Target, a MIF4G domain-containing protein from Brugia: MLSLMNQINASVKGGLFNAQLANQIFVLCQQLKFSGQLLEQSHKNELNRVFVSLRQACCRDNGQLGTPCRLKMMELVELRAMGWRPSLAHTQYYLNRPEQQQQQIGIF

Starting design, an 89-residue minibinder: MKKKRKKKLFKIVKKLSKILIKAIKVIKKDDDDDDEKEKKKNIGAGRTLLQWLKRAKSTGNEAFAREALQILEESPEVKKLLEKFRRKV

Predicted complex (target, then binder):
Amino acid sequence: MLSLMNQINASVKGGLFNAQLANQIFVLCQQLKFSGQLLEQSHKNELNRVFVSLRQACCRDNGQLGTPCRLKMMELVELRAMGWRPSLAHTQYYLNRPEQQQQQIGIF
Amino acid sequence: MKKKRKKKLFKIVKKLSKILIKAIKVIKKDDDDDDEKEKKKNIGAGRTLLQWLKRAKSTGNEAFAREALQILEESPEVKKLLEKFRRKV
């Protein structure tokens, strides 16, 4: 897991916003849903570094990572902000993906 | 005390959201910008921050609102968007 975080940090620092980074972010999100509380206690500095990278990736990605990946990053930052204890409302919001309705916005 | 800090925080979130909406509109229409690629990056960053601020507002989550405001401090693209907007006003 720490190796994955280091790879994400390096990709964001180098401006490499591609499918590999998107996949790594999806894997990180899945792993942190189960391990985040433990890692918050044991590896907080590593978490802080990767979350800086996640915030930066959201802002520096000019659409290359895609809307689903950006939503995963927001979901993960919100989960950490909730102390790694998701509410039903949090789970329902990201399962229903309200921001995906904007992806249908070709309608206007 | 904590309630007053939370109220002040969400006042900031609301004001910044309104500014970002205006800035995105103004800068998107700006024909004087000589770098369309940079313009798209700055607008994209602004839209991301706006998305996070709207989520923070809808949930009332103070810790997440602070995470969203970190984007303002960490993003040169958002800073450039707001700076260019300020010069046009």

The site is mostly helical. The binder's second and third helices lie across a nonpolar patch formed by target C58, C59, M74, V77 and A81, with charged target R55 and E78 alongside. Both chains have an arginine numbered 55. All structures and binding changes here are computed, not measured in the lab. Each design carries binder mutations and is compared with the best so far, called the reference, which is initially the starting design.

## Design 1

Binder N61, in a loop, grazes target A81 and M82, while E74, in helix 3, forms a salt bridge with target R55. Is N61V/E74Y predicted to help or hurt the interaction?

Result: Hurt, badly. No reliable pose emerges. Tyrosine cannot keep the salt bridge, and valine may strain the loop, but their effects cannot be separated.

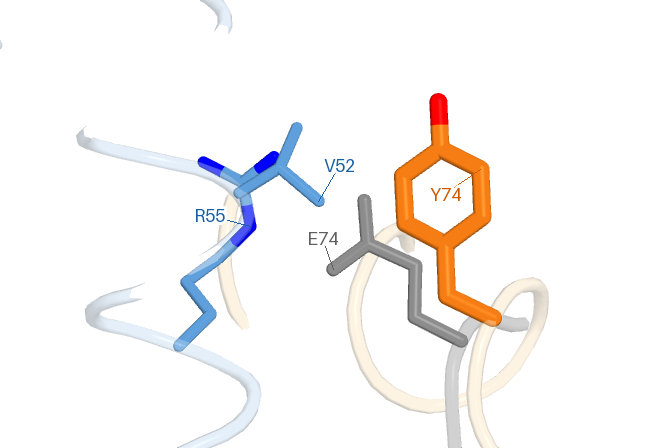
E74Y overlaid on the reference pose near target V52 and R55, with the old side chain gray, the new one orange and target residues blue. Here and below, any dashes link polar atoms that lie close in one sampled model; the description keeps to bonds found in a majority of the models.

## Design 2

Binder V78, early in helix 4, has no consistent contact with the target. Is V78P likely to harm binding?

Result: No, it is likely beneficial, and becomes the reference. Proline makes no consistent contact either, and binder I71 loses target C59, so the contacts do not explain the gain. Proline may help by stiffening the start of the helix.

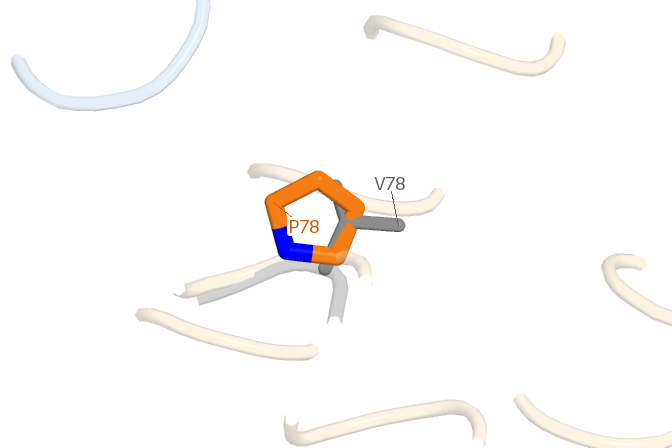
V78P, with no target residue near enough to draw.

## Design 3

Binder W52, in helix 2, rests against target R55, C58, M74 and V77, and A63, in helix 3, touches target A81. Should W52L/A63M be classed as affinity-enhancing, affinity-reducing or neutral in the prediction?

Result: Strongly affinity-reducing. Leucine reaches only M74 and V77, while methionine keeps A81. The pose shifts, parting binder T48 from target C58 and binder R55 from target Y93. Leucine may underfill the tryptophan's space, though methionine could also crowd the edge.

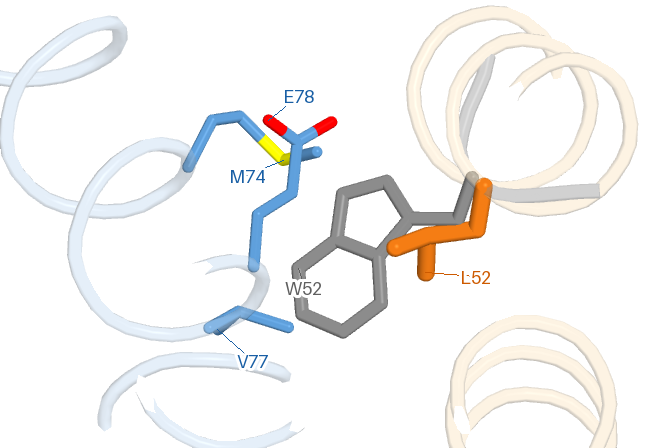
W52L near target M74, V77 and E78, with the old binder overlaid on the new pose.

## Design 4

Binder loop residue N61 only brushes target A81 and M82. Would N61H be expected to hurt the binder's grip?

Result: Yes, severely, leaving no dependable pose. Such light contact does not explain the loss. Asparagine may support a loop shape that neither histidine nor valine suits, so design 1 cannot be blamed on E74Y alone.

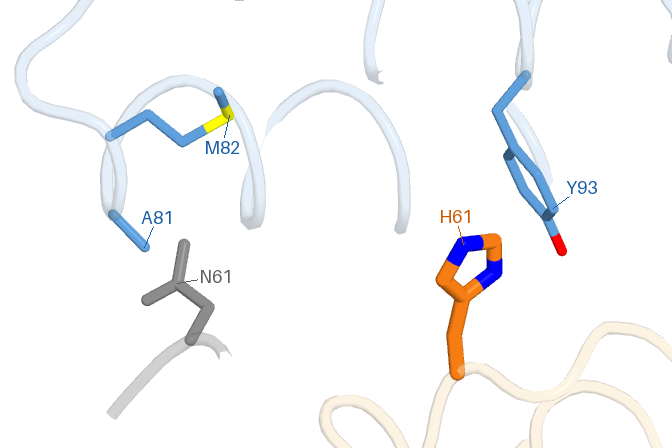
N61H overlaid on the reference pose near target A81, M82 and Y93.

## Design 5

Binder G44 and R47, both in helix 2, make no lasting target contact. Is G44L/R47K predicted to help or hurt?

Result: Help, and both mutations join the reference. L44 meets target N62, while K47 stays free. Binder F64 picks up target A81, and T48 loses its hydrogen bond to the target C58 backbone. Leucine plausibly adds packing and steadies the helix better than glycine, but neither mutation is tested alone.

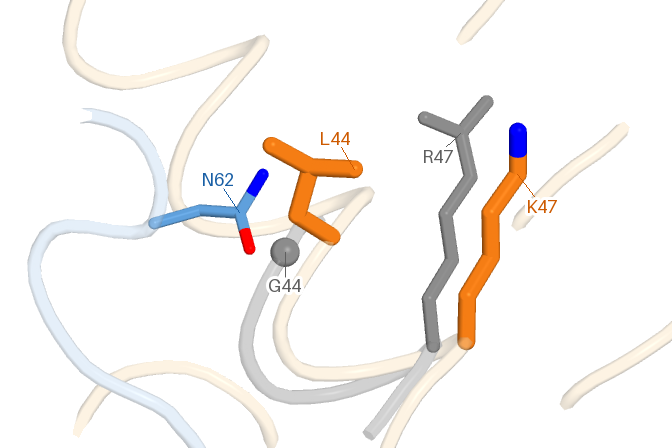
G44L/R47K with target N62.

## Design 6

Binder K40, in helix 2, has no regular partner on the target. Is K40R likely to be harmful to binding?

Result: No, likely neutral, and the reference keeps its lysine. Arginine finds no partner either, as might be expected of a like-charged swap outside the interface.

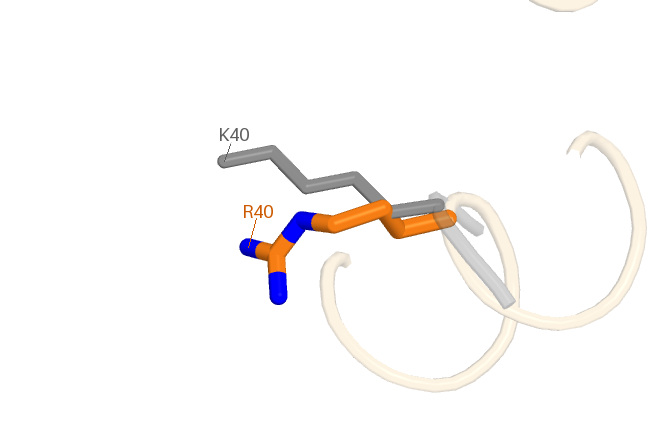
K40R, with no target residue within drawing range.

## Design 7

Binder E74 now touches target V52, pairs with target R55 and makes a backbone hydrogen bond to target Q56. How does the prediction class E74A: affinity-enhancing, affinity-reducing or neutral?

Result: Affinity-reducing. Alanine touches target R55 and Q56, and binder S75 gains a hydrogen bond to the Q56 backbone, but the salt bridge is gone. Binder W52 and Q70 also lose target R55, suggesting that the glutamate holds this arginine in place for its neighbours.

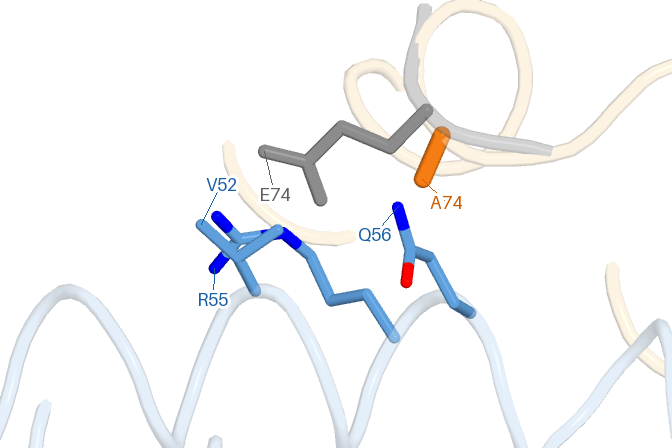
E74A with target V52, R55 and Q56.

## Design 8

Binder A45, in helix 2, sits against target C59. Would A45R weaken the modelled grip on the target?

Result: Yes, greatly. Arginine hydrogen-bonds to target N62 and the backbone of C59 and R60, yet binder T48 loses target C58, W52 loses target R55, and F64 loses A81. The long side chain probably disturbs more valuable packing than its new bonds can repay.

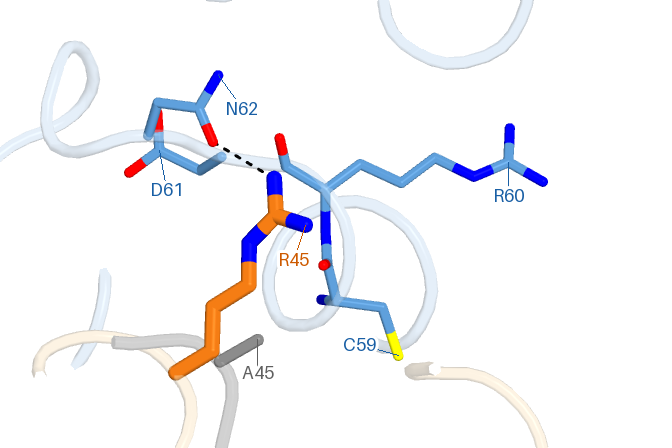
A45R with target C59, R60, D61 and N62.

## Design 9

Binder Q51, in helix 2, leans on target M74. Would Q51Y help or hurt the predicted interaction?

Result: Hurt, by a wide margin. Tyrosine keeps M74, reaches target F108 and hydrogen-bonds to target Y93, while binder T48 regains its bond to C58. However, binder F64 loses M74. A rigid ring may fit here less well than flexible glutamine, though the contacts do not account for so large a drop.

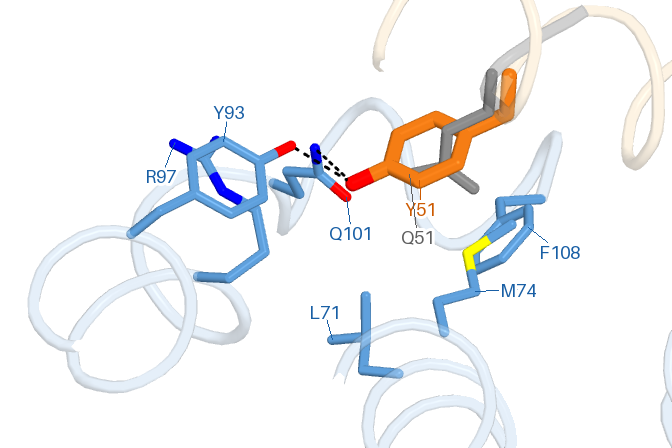
Q51Y among target residues including M74, Y93 and F108.

## Design 10

Binder A45 offers target C59 just a methyl group. Is A45E likely to damage binding?

Result: Yes, it is likely very harmful. Glutamate still touches C59, but binder F64 loses target A81 and E74 loses its bond to Q56. Since long side chains of both charges do poorly, the position probably needs something small and nonpolar.

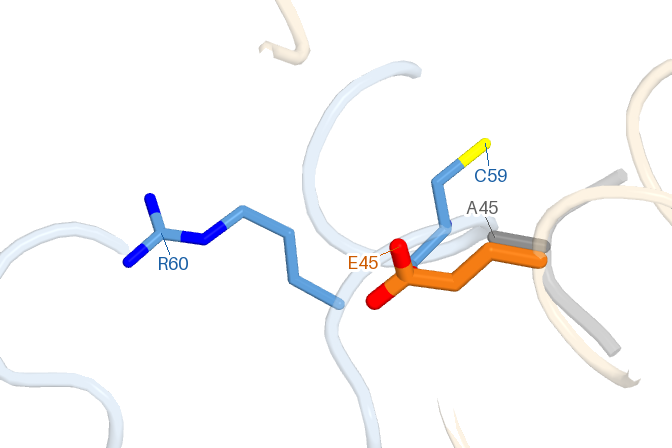
A45E with target C59 and R60.

## Design 11

Binder Q51 contacts target M74, and S75, in the loop after helix 3, skims target R55, Q56 and C59. Is Q51V/S75W computed to enhance affinity, reduce it or leave it unchanged?

Result: Reduce it sharply. Valine touches target M74, I107 and F108, and tryptophan covers Q56, C59 and R60. Binder T48 and I71 gain contacts too, but E74 loses target V52 and Q56. Tryptophan may displace that neighbour, or the missing glutamine may matter, as in design 9.

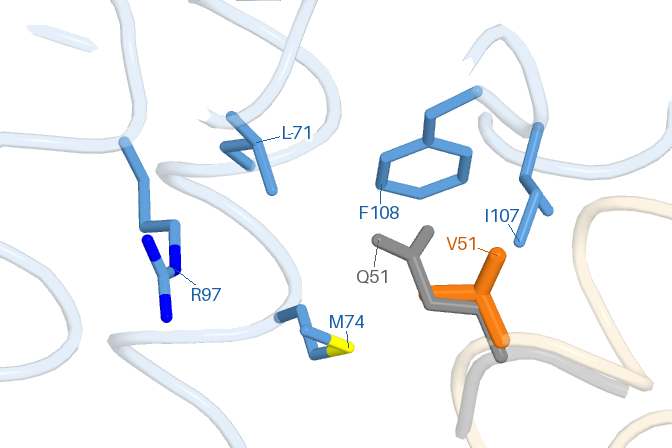
Q51V among target residues including M74, I107 and F108.

## Design 12

Binder I71, in helix 3, lies against target R55 and C58, and E74 engages target V52, R55 and Q56. Would I71S/E74D be expected to loosen the binder's hold?

Result: Yes, it should weaken binding. Aspartate keeps the salt bridge and backbone bond but loses V52, and serine keeps only target R55. Binder E77 gains target R60. Preserving the charge is apparently not enough when both side chains shrink, although either could be responsible.

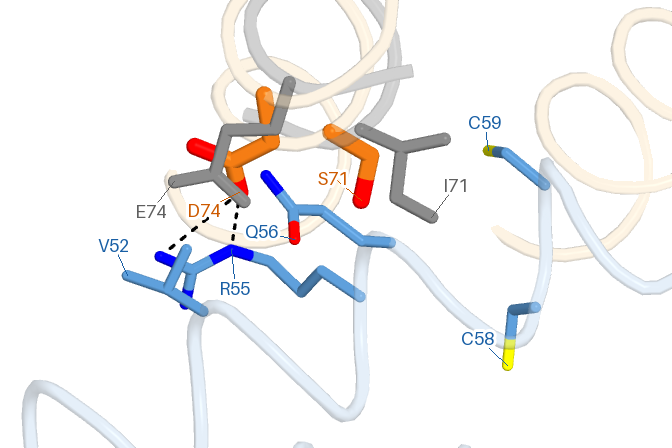
I71S/E74D with target V52, R55, Q56, C58 and C59.

## Design 13

Binder W52 spans target R55, C58, M74 and V77, while I71 shares R55 and C58. Does the prediction have W52F/I71T helping or hurting?

Result: Hurting, heavily. Phenylalanine loses target R55 and threonine loses C58. Binder F64 also leaves M74 and Q70 leaves target R55, despite new contacts at target R60 and R70. Two smaller side chains probably leave the core underfilled, but their shares are unknown.

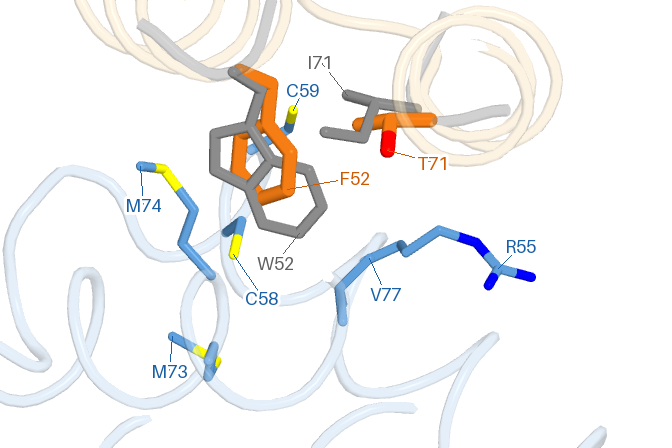
W52F/I71T among target residues including R55, C58, M74 and V77.

## Design 14

Binder R55, in helix 2, forms a salt bridge with target E78 and rests on target Y93. Is R55I likely to be detrimental to binding?

Result: Yes, likely very much so, with no trustworthy pose. Isoleucine lacks arginine's reach and charge, presumably leaving E78 without a partner.

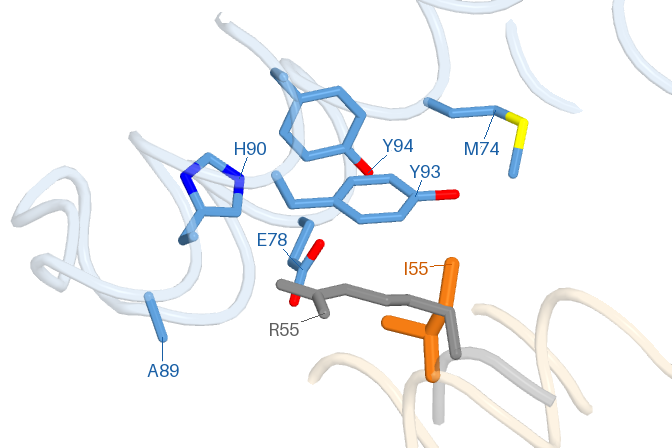
Binder R55I among target residues including M74, E78 and Y93.

## Design 15

Binder T48, in helix 2, touches target C58 but no longer hydrogen-bonds to it. Is T48V predicted to be affinity-enhancing, affinity-reducing or neutral?

Result: Affinity-enhancing, and it becomes the reference. Valine keeps C58 and adds target R70. Binder I71 regains target C59, and S75 and P76 reach target R60. Valine has threonine's shape with a methyl in place of the hydroxyl, which probably suits this largely nonpolar spot.

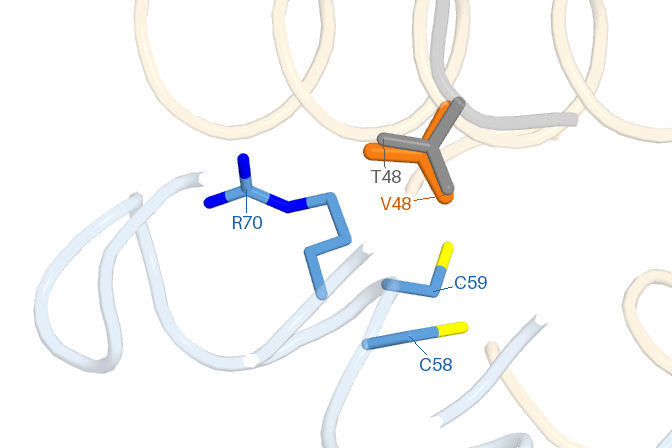
T48V with target C58, C59 and R70.

## Design 16

Binder R55 now lies along target M74 and Y93 while pairing with target E78. Would R55W hurt the predicted grip?

Result: Yes, drastically, and no convincing pose remains. Bulk does no better than isoleucine did, which points to a need for a long, positively charged side chain.

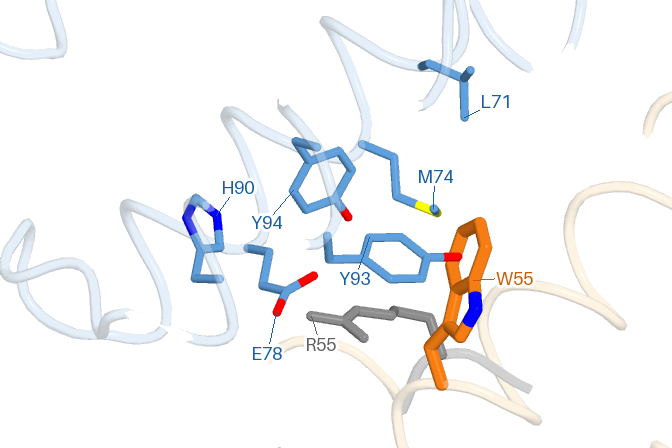
Binder R55W overlaid on the reference pose near target M74, E78, H90 and Y93.

## Design 17

Binder F64, in helix 3, covers target M74, V77 and E78. Is F64I expected to help or hurt the interaction?

Result: Hurt, considerably. Isoleucine keeps only E78, and binder P76 loses target R60. The branched side chain is hydrophobic too, but seems unable to cover the patch as the flat ring does.

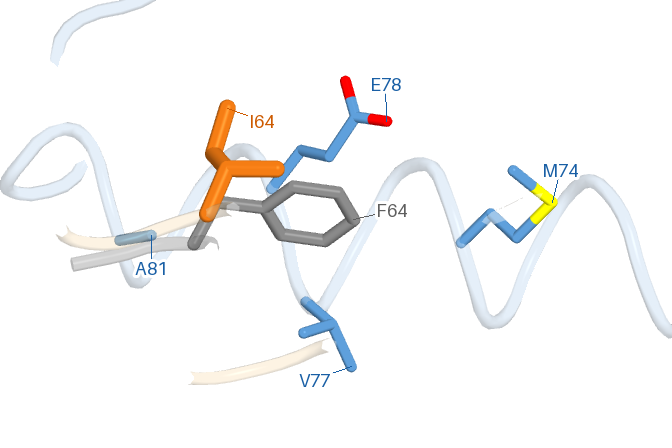
F64I with target M74, V77, E78 and A81.

## Design 18

Binder E67 and E74, both in helix 3, form salt bridges with target R55. E67 also touches target V77, and E74 meets V52 and Q56. Is E67Q/E74Y likely to harm binding?

Result: Yes, it is likely highly damaging, and yields no credible pose. Removing both negative charges around target R55 is the probable cause, though tyrosine's bulk may contribute.

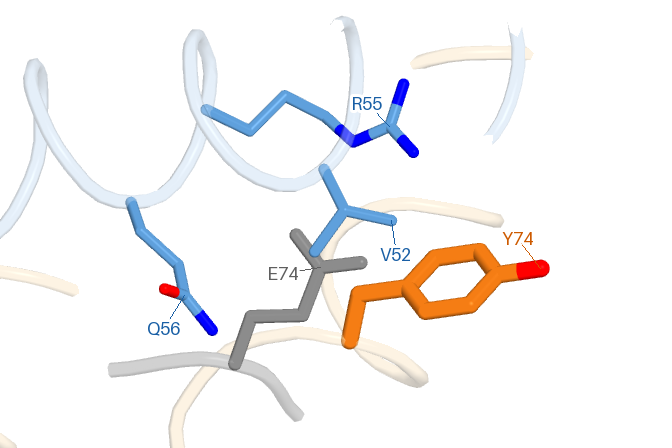
E74Y with target V52, R55 and Q56.

## Design 19

Binder E67 pairs with target R55 and lies against target V77. Does E67L come out as affinity-enhancing, affinity-reducing or neutral in the prediction?

Result: Strongly affinity-reducing. Leucine keeps V77 but forfeits the salt bridge. Binder R55 and F64 both lose target M74, and K41 loses N62. Packing alone apparently cannot replace this charge, consistent with design 18.

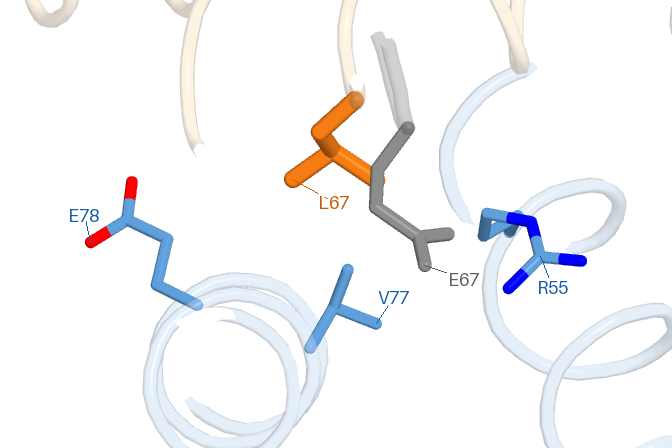
E67L with target R55, V77 and E78.

## What the target wants

The best design is design 15, carrying G44L/R47K/T48V/V78P. Its interface is confidently modelled, and it is predicted to bind far better than the start.

Final sequence: MKKKRKKKLFKIVKKLSKILIKAIKVIKKDDDDDDEKEKKKNILAGKVLLQWLKRAKSTGNEAFAREALQILEESPEPKKLLEKFRRKV

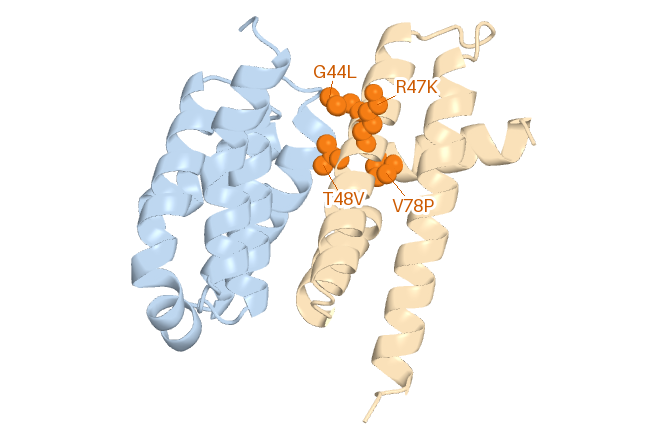
The final complex, with the target pale blue, the binder pale orange and side chains that differ from the start as orange spheres.

The predictions favor a well-filled nonpolar core over target C58, C59, M74 and V77. On the binder, that means an aromatic ring at F64, valine at 48 and a small residue at A45. They also favor keeping large W52 and I71, although these are changed only alongside other positions.

Matched charges flank the core. Binder R55 pairs with target E78, and binder E67 and E74 hold target R55, with E67 appearing the more critical. Toward the edges, the predictions favor keeping N61 and Q51, adding P78, and adding L44 together with K47.

They argue against shrinking the core side chains, replacing the paired charges with uncharged residues, or placing long charged side chains at position 45. New contacts offer little assurance when the established ones are disturbed.